Q: The target is a CBM-cenC domain-containing protein from Penicillium, possibly just one domain of it: MALSACNVVSNPSFETGILNPWHASAVDVAKISNGTTAYSGNYFLNLQTAVGNRGNTISQSLKHLKPRSKYDFSVQVQMPSPSGSSYCSVYVYAGRNATVGAIASAQLFSFGEWTEVTGSYIARRDHDILNIVAACDSEDSSVTGNVLIDNISLTSGQCVWASD

The starting binder is this nanobody: QVQLVESGGGLVQAGGSLRLSCAASGIEFEDFDMGWYRQAPGKERELVAGIDSDGGDTYYADSVKGRFTISRDNAKNTVYLQMNSLKPEDTAVYYCAAILFDGGLTFYWGQGTQVTVSS

Here is the predicted structure of the unmutated complex.
Amino acid sequence: MALSACNVVSNPSFETGILNPWHASAVDVAKISNGTTAYSGNYFLNLQTAVGNRGNTISQSLKHLKPRSKYDFSVQVQMPSPSGSSYCSVYVYAGRNATVGAIASAQLFSFGEWTEVTGSYIARRDHDILNIVAACDSEDSSVTGNVLIDNISLTSGQCVWASD
Amino acid sequence: QVQLVESGGGLVQAGGSLRLSCAASGIEFEDFDMGWYRQAPGKERELVAGIDSDGGDTYYADSVKGRFTISRDNAKNTVYLQMNSLKPEDTAVYYCAAILFDGGLTFYWGQGTQVTVSS
Repeated sequence: MALSACNVVSNPSFETGILNPWHASAVDVAKISNGTTAYSGNYFLNLQTAVGNRGNTISQSLKHLKPRSKYDFSVQVQMPSPSGSSYCSVYVYAGRNATVGAIASAQLFSFGEWTEVTGSYIARRDHDILNIVAACDSEDSSVTGNVLIDNISLTSGQCVWASD
Repeated sequence: QVQLVESGGGLVQAGGSLRLSCAASGIEFEDFDMGWYRQAPGKERELVAGIDSDGGDTYYADSVKGRFTISRDNAKNTVYLQMNSLKPEDTAVYYCAAILFDGGLTFYWGQGTQVTVSS
């Protein structure tokens, strides 16, 4: 509740059980799953990557940003189990230019462990687009990988937590 | 075959400088954004600096802003990282990445070059 009030990301841990307001870059690649493997709560996102060692993206519109304010970003990500993939990468950015808008990126090598990926974002306007891209590299480029995503946070240091 | 070859790493005292280079072959270099990532022992590989395909826009992680400068020379298919005012916490293997945002995300990675900053 209090984290949700300071967090400008909607449905940040997928606890609604549906993807909205996140949008996926392709049909049927972003699936909400439930179970004991969730980082927090009961639900998490399972994002399938694309053939050719390419990624897929989830995106959402950010609203009510404070221009010129710094926001702290974090997300929990996991490679769920060994498959044809050698490693997977996550890249997080705002807007339409991934380099200019870069927030955070990491390459994952461990399976079955949640990894925190952190960064920072400076808002230029009261609205933007948040993008999270996942891609996996595999010897057989005709296969896809999966990256689990949970507990997304984008919070300003000026936000006062309602419960504390 | 895509190849990214880093060079310029080494041992340096705190406060010193190093310049890393990454020579690319086997790609249309001018179509790729380039990034420098670093990986300290026991940690995941993290983005430190990025530069878009035409060199017009750059990104820096908070921990290196004002100390590191990324640049590229598309005629030489090379990306650089100038590292000034080095600190022991900058110690890591530094990796060059070529990144294509073509409706997805494609990475090509170098083999890495060690940077060690002694106190």

Where do they meet?

A: On the target's strands around Ser89, Tyr91, Ser105, Gln107 and Val133, and its loops around Gly55 and Thr99. The binder's framework pairs backbone to backbone with target Ser105 and Gln107, while its CDR loops cover the neighbouring surface. Numbering is sequential along each chain. All structures and outcomes here are computed, not measured.

Each round mutates the template, meaning the best binder so far.

Q: Does Glu30Ser+Phe101Leu bind more tightly or more loosely than the starting design?

A: More loosely, by prediction, and with no reliable pose. The binder's Glu30, in CDR1, has no lasting contact, while its Phe101, in CDR3, rests against target Tyr91 and Ala98. Losing that aromatic ring may matter, but this round cannot separate the mutations.

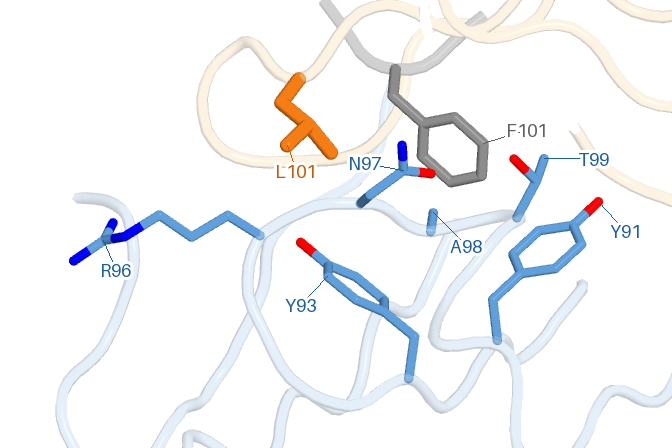
Phe101Leu near target Tyr91 and Ala98, with the old side chain gray, the new one orange and target residues blue. Each close-up shows one of several predicted models, with close polar atoms joined by dashes; some don't hold up in repeat predictions, and the text doesn't count them.

Q: Give me a call on Phe107Tyr: keep, cut or indifferent?

A: Cut; predicted binding worsens sharply. Phe107, in the binder's CDR3, lies against target Ser89, and the variant cannot be placed with confidence. Tyrosine adds only a hydroxyl, so the spot may lack room or a partner for it.

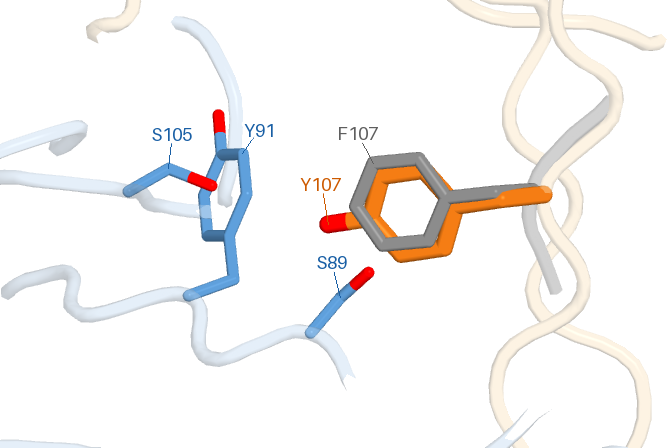
Phe107Tyr overlaid on the template's pose, with target Ser89, Tyr91 and Ser105.

Q: Tighter or looser after Gly50Ala+Gly103Glu?

A: Tighter in the model, so this becomes the template. Binder position 50, in CDR2, only grazes target Thr99 before and after. Position 103, in CDR3, brushes target Gly55, and as glutamate also Arg54. Replacing glycines may steady the backbone, and an acid may suit the nearby arginine, but no salt bridge appears and neither mutation can be credited alone.

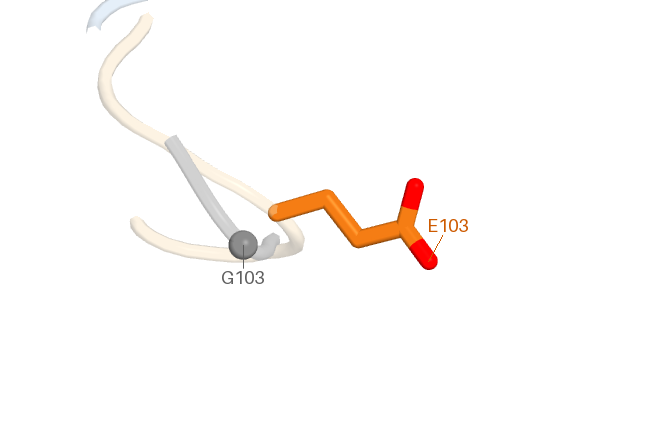
Gly103Glu, with no target residue close enough to be drawn.

Q: Does binding survive Tyr59Asp intact?

A: No, it is predicted to weaken greatly. The template's Tyr59, in CDR2, lies against target Ala102 and Ile103 and hydrogen-bonds to the Ile103 backbone. The variant's pose is uncertain, but a short, charged aspartate seems ill suited to either job.

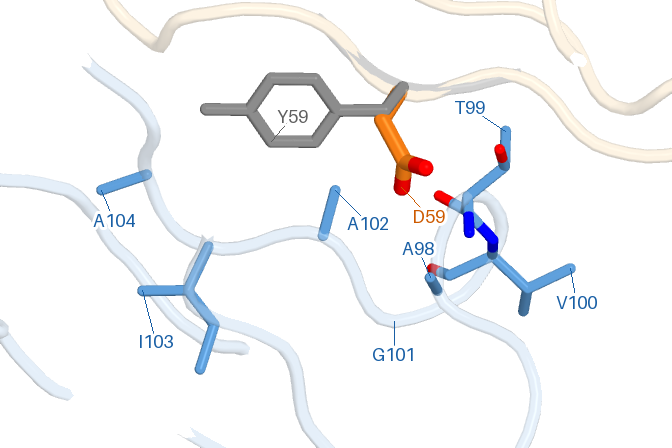
Tyr59Asp overlaid on the template's pose, with target Ala102, Ile103 and Ala104.

Q: Does Asp33Glu make the binder less effective?

A: Yes, far less in the prediction. The binder's Asp33, in CDR1, hydrogen-bonds to target Thr99, and with glutamate no dependable pose emerges. The charge is unchanged, so the extra methylene probably pushes the carboxylate out of position.

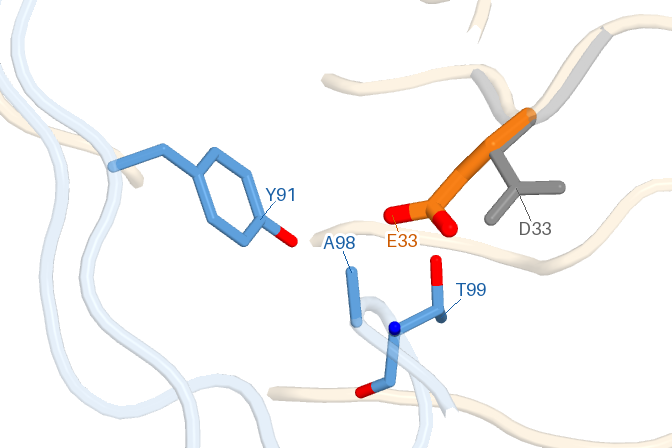
Asp33Glu overlaid on the template's pose, with target Tyr91, Ala98 and Thr99.

Q: Does Tyr59Thr strengthen or weaken the complex?

A: It weakens the modelled complex greatly and leaves the pose unresolved. Threonine keeps a hydroxyl but holds it close to the binder's backbone. Since aspartate also fares badly, the position seems to need tyrosine's reach and flat ring to engage target Ala102 and Ile103.

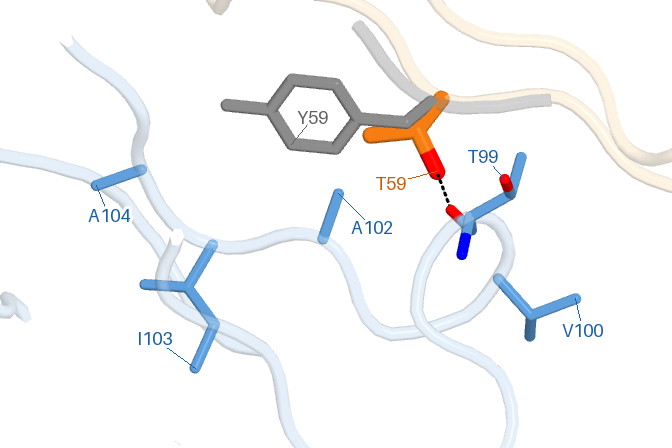
Tyr59Thr, with target Val100, Ala102 and Ile103.

Q: Does Thr58Asn+Leu105His bind more tightly or more loosely than the template?

A: More loosely, as predicted. Binder position 58, in CDR2, loses its faint touch on target Thr99. In CDR3, Leu105 covers target Val133 and Ala135 and makes a backbone hydrogen bond with target Gly55. Histidine keeps only Val133, and that bond passes to the binder's Gly104.

The binder's Phe107 gains target Tyr91 and Ala135, but its Tyr59 loses the bond to target Ile103. A polar ring may suit this hydrophobic patch poorly, though either mutation could be responsible.

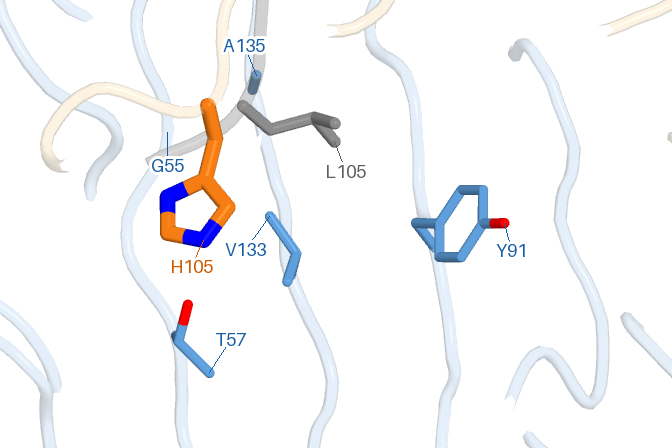
Leu105His, with target Gly55, Tyr91, Val133 and Ala135.

Q: Keep, cut or indifferent on Asp52Ile+Asp102Tyr?

A: Cut; computed binding is much worse, with no trustworthy pose. The binder's Asp52, in CDR2, sits against target Thr99, while its Asp102, salt-bridged to target Arg54 in the starting design, now merely skims it. Both acids become bulkier and less polar, and their effects cannot be told apart.

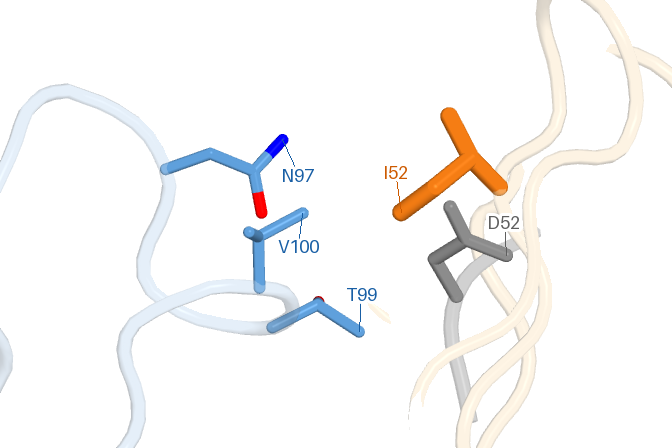
Asp52Ile, with target Asn97, Thr99 and Val100.

Q: Tighter or looser with Phe101Ile+Phe107Gln?

A: Much looser, the model says, and it settles on no pose. CDR3 gives up both the ring lying on target Tyr91 and Ala98 and the ring on target Ser89. That plausibly strips away much of its packing, though each mutation's share is unknown.

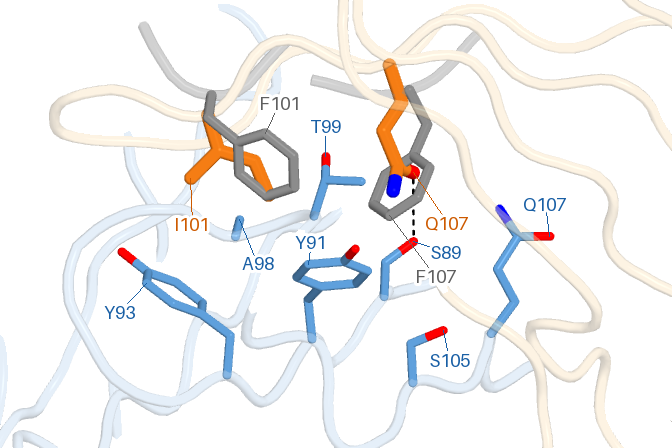
Phe101Ile+Phe107Gln, with target Ser89, Tyr91 and Ala98.

Q: Does binding survive Phe101Leu alone?

A: No, predicted binding weakens. Leucine still reaches target Ala98 but loses target Tyr91. With the mutation isolated, it appears that hydrophobicity is not enough here, and that phenylalanine's broader ring fits better.

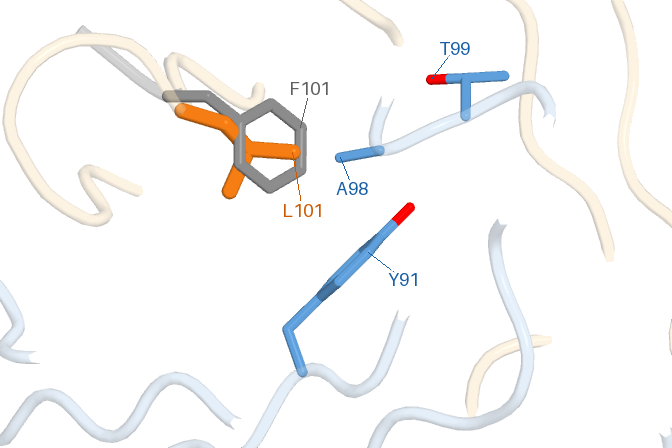
Phe101Leu, with target Tyr91, Ala98 and Thr99.

Q: Does Asp52His make the binder less effective?

A: Yes, less effective in the model. Histidine stays against target Thr99 and even adds a hydrogen bond to target Asn97, so the contacts do not explain the loss. Aspartate's small size or charge may count for more than the new bond.

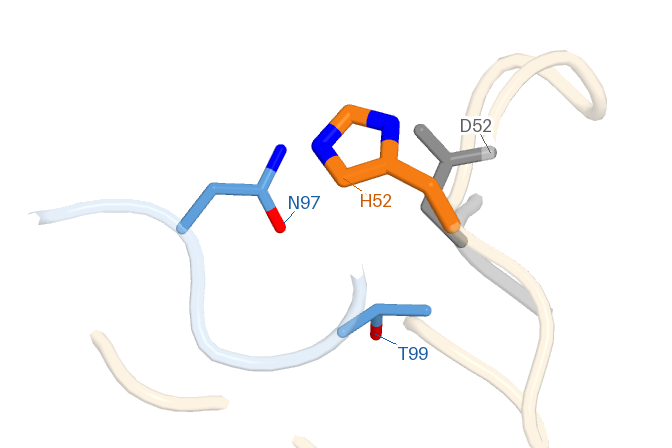
Asp52His, with target Asn97 and Thr99.

Q: Does Leu105Met strengthen or weaken the complex?

A: It strengthens the predicted complex and joins the template. Methionine keeps the backbone bond to target Gly55 and the contact with Val133, while trading Ala135 for Tyr91. The binder's Phe107 now also meets target Tyr91 and Ala135.

A flexible, unbranched side chain may let the two binder residues fill this patch together. Phe107 makes the same gains in the weaker histidine-containing variant, so those alone do not guarantee improvement.

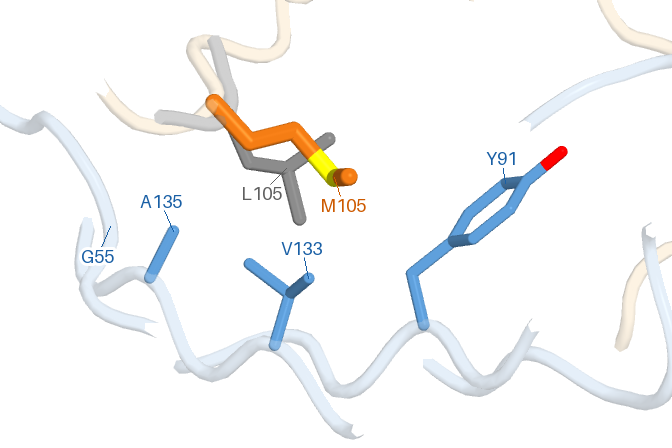
Leu105Met, with target Gly55, Tyr91, Val133 and Ala135.

Q: Does Thr106Ser bind more tightly or more loosely?

A: More loosely, by prediction. Either residue at this CDR3 position makes only glancing contact with target Asn53 and Arg54, so the interface offers no explanation. Threonine's branch might help hold the binder's loop in shape.

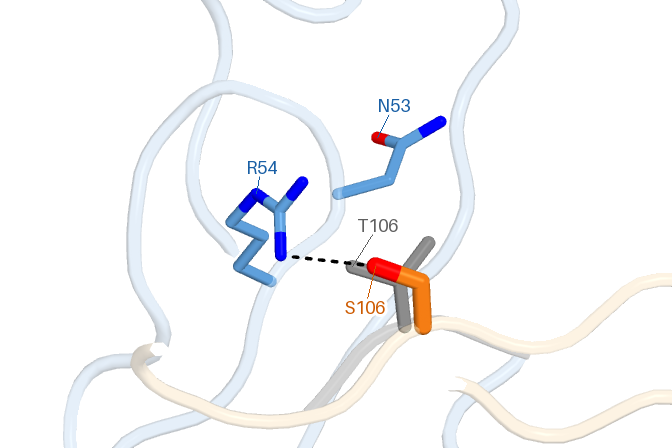
Thr106Ser, with target Asn53 and Arg54.

Q: What is the call on Asp52Tyr+Tyr59Trp?

A: Cut; modelled binding drops steeply and the pose is uncertain. In the template, Asp52 meets target Thr99, while Tyr59 rests on target Ala102 and bonds to the Ile103 backbone. Both replacements are larger, and tryptophan lacks the hydroxyl. Crowding is plausible, but could come from either.

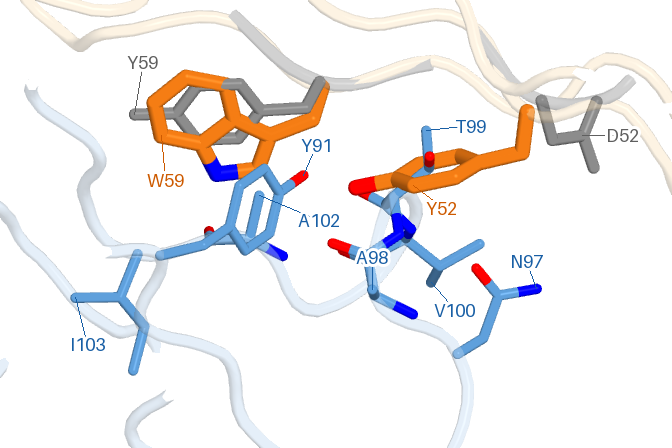
Asp52Tyr+Tyr59Trp overlaid on the template's pose, with target Thr99, Ala102 and Ile103.

Q: Tighter or looser after Glu30Asp?

A: Tighter, as computed, and the template takes it on. Neither acid at this CDR1 position holds a contact with the target, so the contacts cannot account for the gain. An indirect effect on the binder's loop is possible.

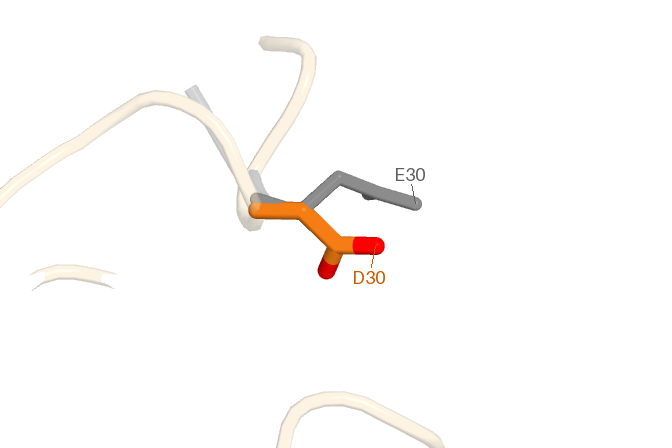
Glu30Asp, with no target residue near enough to be shown.

Q: Does binding survive Ala50Asp+Asp52Glu intact?

A: No, it is predicted to weaken severely, leaving no credible pose. In the template, Ala50 just brushes target Thr99 and Asp52 lies against it. Adding one acid and lengthening another may crowd like charges beside that threonine, though neither mutation is tested alone.

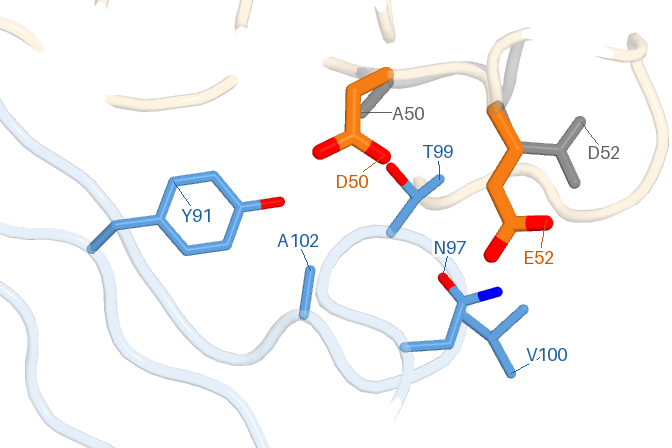
Ala50Asp+Asp52Glu overlaid on the template's pose, with target Tyr91, Asn97 and Thr99.

Q: Does Ile51Phe+Asp52Thr make the binder less effective?

A: Yes, far less by prediction, with the placement unresolved. The binder's Ile51 hardly reaches target Thr99, so a ring there might disturb CDR2 itself, while threonine removes the charge from Asp52, which does lie against Thr99. Every variant replacing Asp52 does worse, but only histidine is tried on its own.

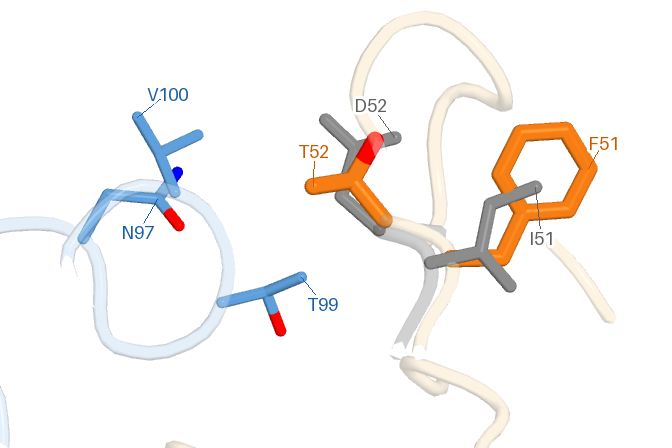
Ile51Phe+Asp52Thr, with target Asn97, Thr99 and Val100.

Q: Does Phe107Ile strengthen or weaken the complex?

A: It weakens the modelled complex greatly. The template's Phe107 spans target Ser89, Tyr91 and Ala135, whereas isoleucine only grazes Ser89. The binder's Met105 picks up Ala135, evidently without making up the loss. Together with the tyrosine result, this suggests a spot fitted to a plain phenyl ring.

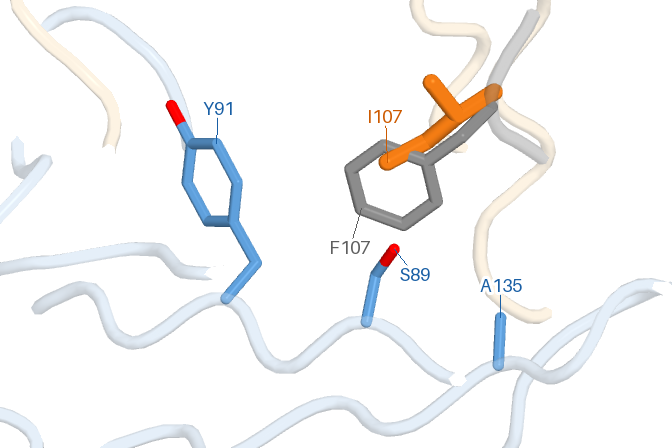
Phe107Ile, with target Ser89, Tyr91 and Ala135.

Q: Which design comes out best overall?

A: The one carrying Glu30Asp+Gly50Ala+Gly103Glu+Leu105Met, which has a confident modelled interface and is predicted to bind far better than the start.

Its sequence is: QVQLVESGGGLVQAGGSLRLSCAASGIEFDDFDMGWYRQAPGKERELVAAIDSDGGDTYYADSVKGRFTISRDNAKNTVYLQMNSLKPEDTAVYYCAAILFDEGMTFYWGQGTQVTVSS

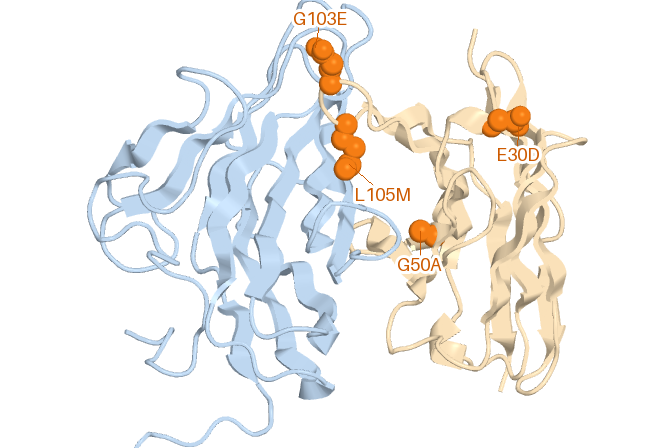
The whole final complex, with the target pale blue, the binder pale orange and side chains that differ from the start as orange spheres.

Q: What does this target want from a binder?

A: The predictions favor nonpolar CDR3 side chains over the target's Ser89, Tyr91, Val133 and Ala135: flexible methionine at binder position 105 and phenylalanine at 107. They also favor phenylalanine at 101, though in the final design it meets only target Ala98. Around target Thr99 they prefer short acids, the binder's Asp33 and Asp52, while its Tyr59 supplies a ring and a hydroxyl for target Ala102 and Ile103.

The binder's framework carries the rest, although no round tests it. Tyr37, Arg45 and Leu47 hold target Ser105 and Gln107, and Asp62 forms a salt bridge with target Lys70. Away from the main contacts, the predictions favor the binder's Asp30, Thr106, and Ala50 together with Glu103, for reasons that remain unclear.

They argue against shrinking the binder's aromatic residues at 59, 101 and 107, adding a hydroxyl at 107, lengthening Asp33 or putting bulk at 52. Even a swap that looks conservative can carry a large predicted cost at this site.